# Nanobody edits against an Asgard group GRAM domain-containing protein

Target, a GRAM domain-containing protein from the Asgard group: MFKKKSKIILEKFPEEDIIKKQVGANCFGQESKGLRQIRGNGVLILTDEELFFEYWVPEREIHIPIKSINAIEKTKWHLKKTKGRPLLKVNYFNDEGEEDSIAWWVNDVQEWVNVLERKILSS

Starting nanobody, numbered sequentially along the chain: QVQLQESGGGLVQAGGSLRLSCAASGTTFNIEKMGWYRQAPGKERELVAGIDKDGIIKYADSVKSRFTISRDNAKNTVYLQMNSLKPEDTAVYYCAAIVLSDSLRRYWGQGTQVTVSS

A model of the two together, with the target as the first chain:
């Protein structure tokens, strides 16, 4: 089920536009949506224009334009939750123009940090 | 920590000019880029002009040939010379700095209003 779901999500982007991806990224939630969120799995995709995440269930898309990103961090905690491992944390301005943050568990946090930093600096 | 202080905004007639200044203070050694963004009511914040530590400059297409970004390294200050101003240039102009140390962080000024009347 999730293999099909992930394929559908990836097909939203031309393969040549995808700079980095992770199927099975675990999202810890957006700070703006409060502390009652639970962690959810999905697909994390980086393109030239955005950092994109879509949950497998429910089907909810999160779009973070590269130009909106204010900080890239590694942290062990986000929204009072942890996996005991470093998380990729992104601070950004959301669609309402307010400061927000989001974090994921991903397989190689440092590589994600490096690629995002290079993308932000080159934009 | 980096702090940004903007100045130079105001009201000007179409065809006129303004010069914006942005002074950076604090831990300025790690600044990789500085630049100007603008945001009009109901629109997204957009890049206007940027200059990196190597002196590479980028402009938005809408301001090319009219706006000039420059830098005074001794003062950690960037300037935006805005010529031939049009009413559509009306916006809050924000200075930004990207700092890279152990991690990347973008800092913003408070913004300065530029209003171009016809």
């Amino acid at each position: 089920m999730f293999k099909k779901k992930s394929k559908i999500i990836l097909e939203k982007f031309p393969e040549e536009d995808i700079i980095k991806k992770q199927v099975g990224a675990n999202c810890f939630g957006q700070e703006s949506k409060g502390l009652r969120q639970i962690r959810g799995n999905g697909v994390l995709i980086l393109t030239d224009e955005e950092l994109f995440f879509e949950y497998w269930v429910p089907e909810r898309e999160i779009h973070i334009p590269i130009k909106s990103i204010n900080a890239i961090e590694k942290t062990k905690w986000h929204l009072k939750k942890t996996k005991g491992r470093p998380l990729l944390k992104v601070n950004y301005f959301n669609d309402e123009g307010e400061e927000d943050s989001i974090a994921w568990w991903v397989n190689d946090v440092q590589e994600w940090v490096n690629v995002l930093e290079r993308k932000i600096l080159s934009s | 920590q980096v702090q940004l202080q903007e100045s130079g905004g105001g009201l000007v007639q179409a065809g006129g000019s303004l010069r914006l200044s942005c002074a950076a203070s604090g831990t300025t050694f790690n600044i990789e880029k500085m630049g100007w963004y603008r945001q009009a009511p109901g629109k997204e914040r957009e890049l206007v002009a940027g200059i990196d530590k190597d002196g590479i400059i980028k402009y938005a297409d809408s301001v090319k040939s009219r706006f000039t970004i420059s830098r005074d390294n001794a003062k950690n200050t960037v300037y935006l010379q805005m010529n031939s101003l049009k009413p559509e240039d009306t916006a809050v102009y924000y200075c930004a700095a990207i700092v890279l140390s152990d991690s990347l962080r973008r800092y913003w000024g408070q913004g300065t209003q530029v209003t171009v009347s016809s």

All structures were predicted, and the effect of each edit came from comparing modelled interfaces, with nothing measured.

Trial 1. K33R, in the nanobody's CDR1, was predicted to diminish binding. K33 had formed a hydrogen bond to the backbone of target L121, near the end of the C-terminal helix. The longer arginine bonded instead to the backbone of the target's last residue, S123. In this setting, giving up the helix for a probably more mobile chain end appeared to be a poor exchange.

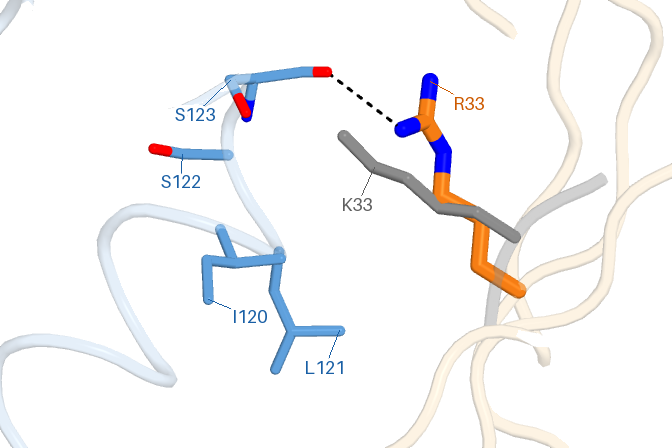
K33R near target L121 and S123, with the old side chain in gray, the new one in orange and target residues in blue. The close-ups each come from a single predicted structure, whose polar contacts are dashed; some don't hold up in repeat predictions, and the text doesn't count them.

Trial 2. L104F, in CDR3, was computed to be unfavorable. L104 had packed against target helix residues E117, I120 and L121, while its backbone bonded to E117 and to the backbone of strand residue I72. Phenylalanine kept those bonds and added packing on target N70, A71 and I72, but lost touch with L121, as did nanobody E32. The rigid ring may have fitted between strand and helix less well than leucine.

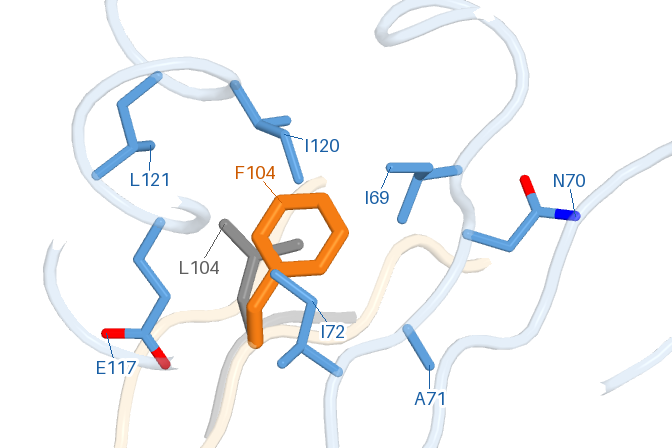
L104F among target N70, A71, I72, E117, I120 and L121.

Trial 3. Predicted binding was essentially unchanged by R105K in CDR3, and arginine stayed. R105 had rested on target A71 and formed a salt bridge with E73. Lysine retained the packing without the bridge, suggesting that this charge pair contributed little.

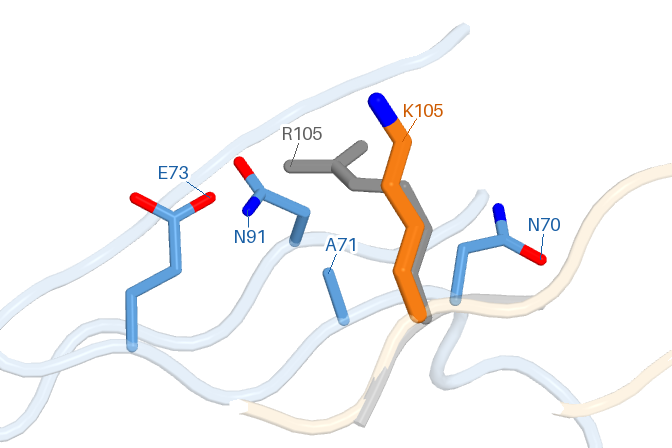
R105K beside target A71 and E73.

Trial 4. R106P, also in CDR3, was computed to be strongly unfavorable. R106 had packed on target N70, and their backbones were hydrogen bonded. The variant could not be placed reliably on the target, so its contacts were unknown. Proline lacks a backbone NH and restricts the chain's shape, either of which could have disrupted pairing with the strand.

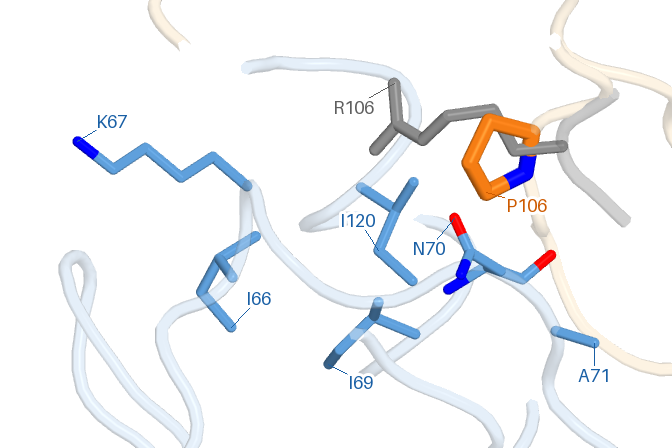
R106P laid onto the earlier design's pose, near target I69, N70 and I120.

Trial 5. The CDR3 edit S103N was computed to be neutral and was not kept. Serine had only grazed target I72 and E117. Asparagine packed against E73, but this added contact brought no evident benefit.

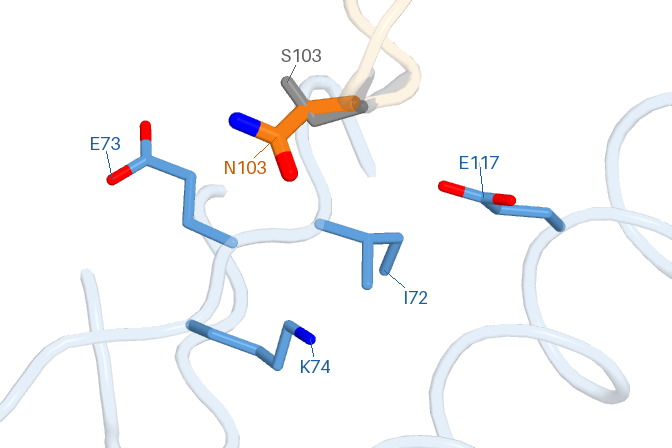
S103N near target I72, E73 and E117.

Trial 6. L100H, in CDR3, was predicted to diminish binding. Leucine had lain against target E117; histidine did so too and added a hydrogen bond to it. The contacts alone did not explain the decline, although a bond to an exposed glutamate may not repay the cost of stripping water from a polar ring.

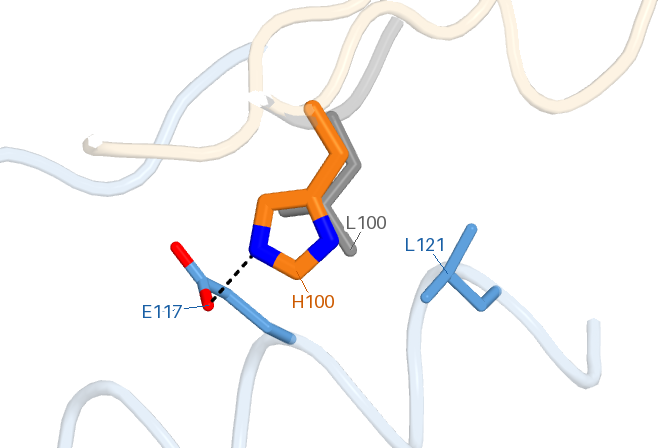
L100H beside target E117 and L121.

Trial 7. S103F made no appreciable difference to predicted binding, and serine remained. Phenylalanine packed on target I72 and E73, where serine had made only glancing contact, while the salt bridge from nanobody R105 to E73 disappeared. The changes may have offset each other, or neither mattered much.

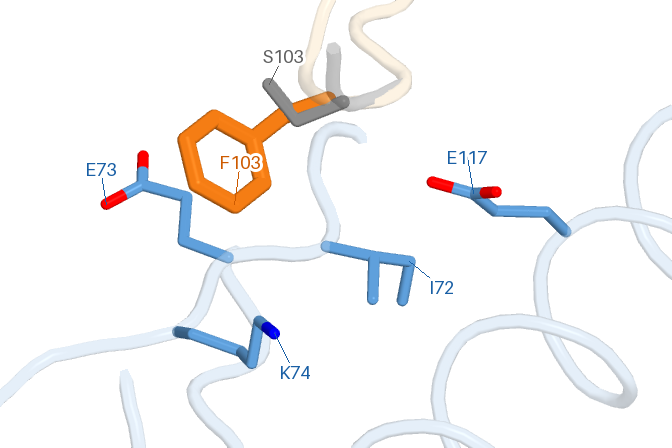
S103F near target I72, E73 and E117.

Trial 8. D52Y, in CDR2, was predicted to boost binding and entered the working design. Aspartate had made no consistent contact with the target, whereas tyrosine hydrogen bonded to the backbone of L121. Nanobody framework residue Y37 also gained a bond to the backbone of target S123. The longer reach of tyrosine probably helped, as might removing a negative charge near a helix end rich in carbonyl oxygens. The gain came even though nanobody L104 stopped packing on target L121, and framework W108 on target F93.

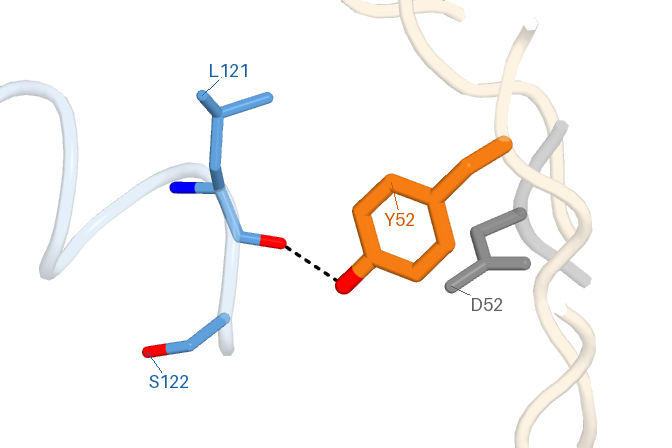
D52Y beside target L121 and S122.

Trial 9. L104F, now alongside Y52, was computed to be unfavorable. Phenylalanine kept leucine's backbone pairing with target I72 and its packing on E117 and I120, and added packing on A71 and I72. However, the backbone bond to E117 was lost, and nanobody I98 no longer packed on target I120. New contacts from nanobody K33 and Y52 to target L121 did not compensate. In both backgrounds, the ring seemed to gain strand contact at the expense of the fit against the helix.

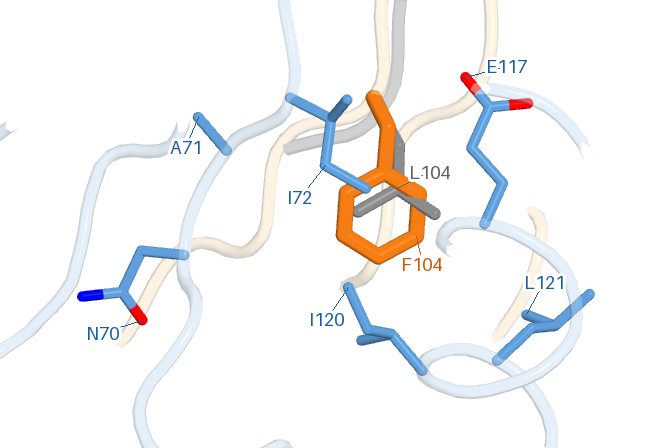
L104F among target A71, I72, E117 and I120.

Trial 10. S103A left predicted binding about level and was set aside. Serine had brushed target I72, E73 and E117, and alanine packed on E73. The serine hydroxyl therefore appeared dispensable.

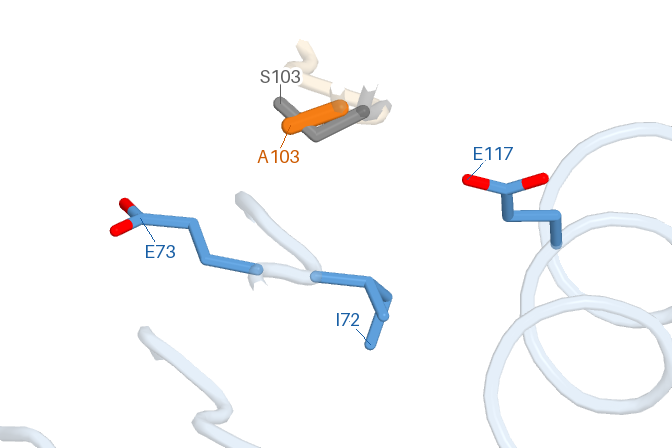
S103A near target I72, E73 and E117.

Trial 11. R106H was computed to be neither favorable nor unfavorable, so the working design stood. Histidine preserved arginine's backbone bond and packing with target N70, and nanobody Y52 gained packing on target L121. A full positive charge was apparently unnecessary at this position.

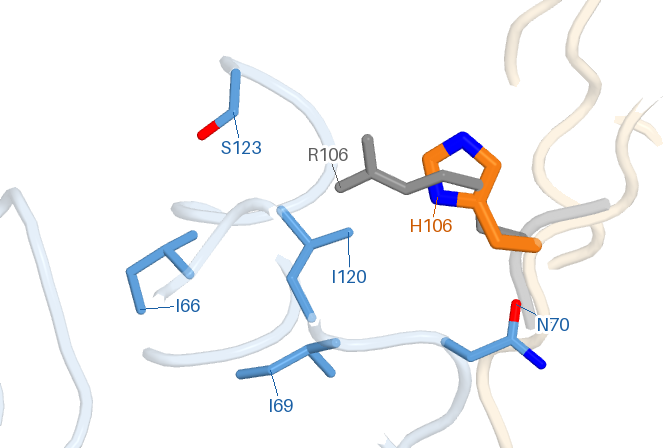
R106H near target I69, N70 and I120.

Trial 12. Repeated with Y52 present, S103N had little effect on predicted binding and was dropped. Like serine, asparagine only skimmed target I72, E73 and E117, though it also approached K74. A new hydrogen bond from nanobody R106 to the backbone of target I69 brought no clear advantage.

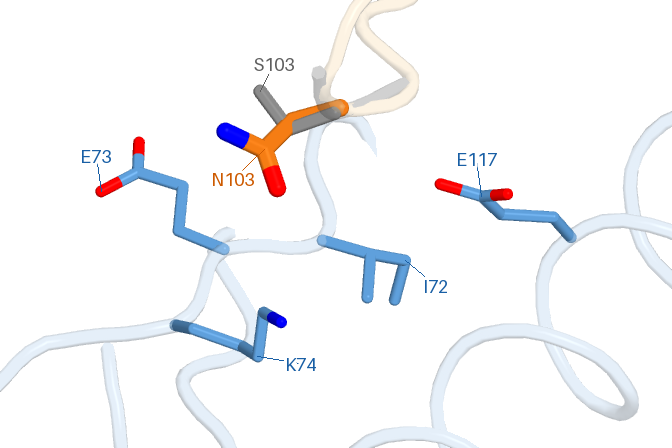
S103N near target I72, E73, K74 and E117.

Trial 13. S103D was computed to be roughly neutral and was not adopted. Aspartate turned serine's light touch on target E73 into packing, placing like charges close together, while nanobody Y52 gained packing on target L121. Tolerance of even this pairing suggested that position 103 lay at the interface rim, where water could screen the charges.

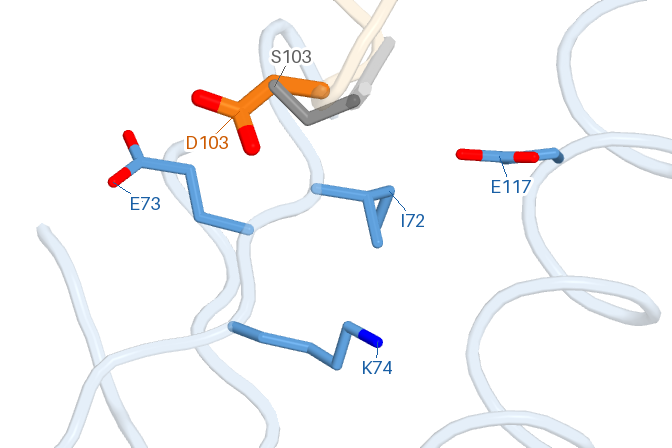
S103D near target I72, E73, K74 and E117.

Trial 14. R106F was computed to be favorable and joined D52Y in the working design. Phenylalanine retained arginine's backbone bond and packing with target N70 and extended onto I69 and I120. Covering these isoleucines with a nonpolar ring plausibly explained the gain, which the more polar histidine had not delivered.

Contacts elsewhere shifted as well. Nanobody Y52 packed on target L121, and K58 in CDR2 bonded to the backbone of target S122. Nanobody K33 moved its backbone-directed bond from target L121 to S123, Y37 released S123, and I98 lost its packing on target I120.

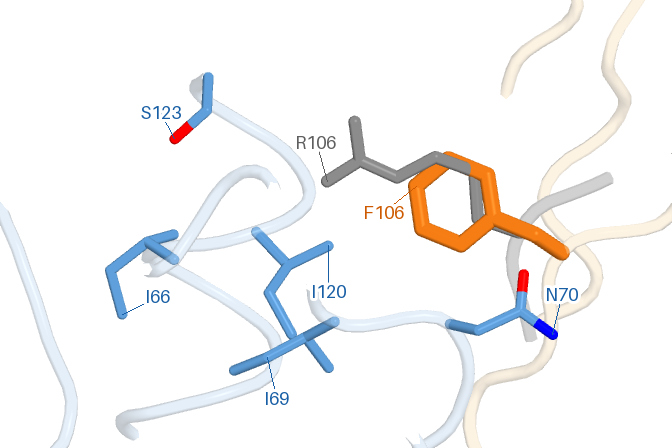
R106F near target I69, N70 and I120.

Trial 15. F106D was predicted to diminish binding sharply. Phenylalanine had covered target I69, N70 and I120 and paired with the N70 backbone, but the aspartate variant yielded no dependable binding pose. Unlike arginine, histidine or phenylalanine, a short, negatively charged side chain offers little surface for packing and would probably be costly to bury beside isoleucines.

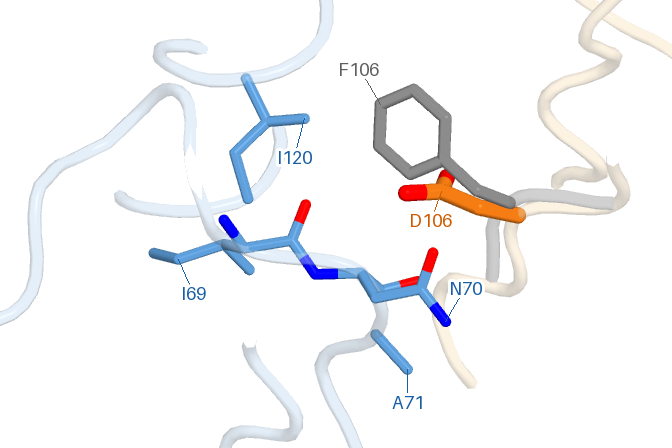
F106D laid onto the earlier design's pose, near target I69, N70 and I120.

Trial 16. With Y52 and F106 in place, K33R was predicted to boost binding and was carried forward. Lysine had been bonding only to the backbone of target S123. Arginine, whose guanidinium group can donate hydrogen bonds in several directions, engaged the backbones of both L121 and S123. The same edit had cost the L121 bond in trial 1 but restored it here, which probably explained the reversal. Which earlier edit enabled this was not isolated.

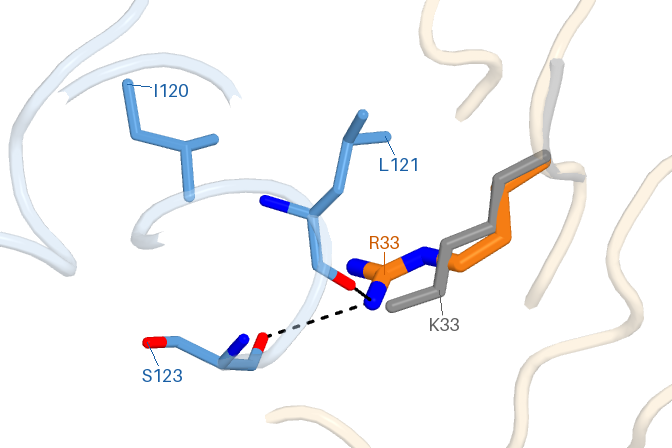
K33R beside target L121 and S123.

The best design combined K33R, D52Y and R106F. Its interface was modelled with confidence, and its predicted binding was far better than that of the starting nanobody.

Final nanobody: QVQLQESGGGLVQAGGSLRLSCAASGTTFNIERMGWYRQAPGKERELVAGIYKDGIIKYADSVKSRFTISRDNAKNTVYLQMNSLKPEDTAVYYCAAIVLSDSLRFYWGQGTQVTVSS

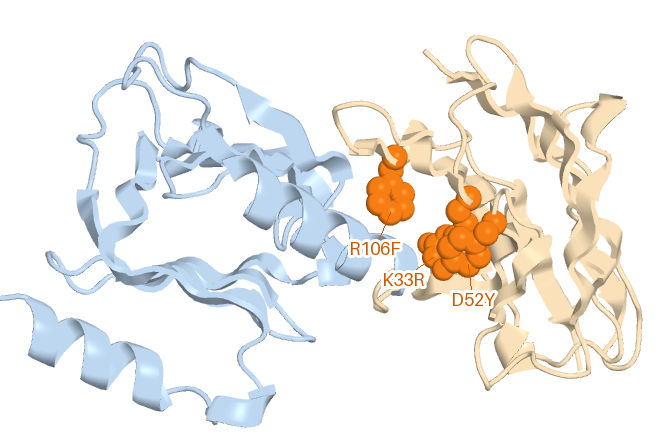
The final complex, with the target in pale blue, the nanobody in pale orange and the side chains that differ from the start as orange spheres.

The predictions favored a binder that paired with the target's N70–E73 strand while covering the adjacent C-terminal helix. In CDR3, the backbones of positions 104 and 106 bonded to target I72 and N70. Position 104 preferred leucine to phenylalanine against target E117 and I120, position 106 did best with a nonpolar aromatic ring reaching I120, and position 100 preferred leucine to histidine against E117. Nanobody E32 and I98 on target L121, and W108 on target N70, also supported the interface but were not varied.

At the target's C-terminal end, the predictions favored long hydrogen bond donors directed at the backbone of L121–S123: tyrosine at nanobody position 52, the unedited K58, and arginine at 33, the last only once Y52 and F106 were present. Position 103 tolerated every substitution tried without gain, and the salt bridge from R105 to target E73 appeared optional. The choices to avoid were phenylalanine at 104, histidine at 100 and, above all, proline or aspartate at 106.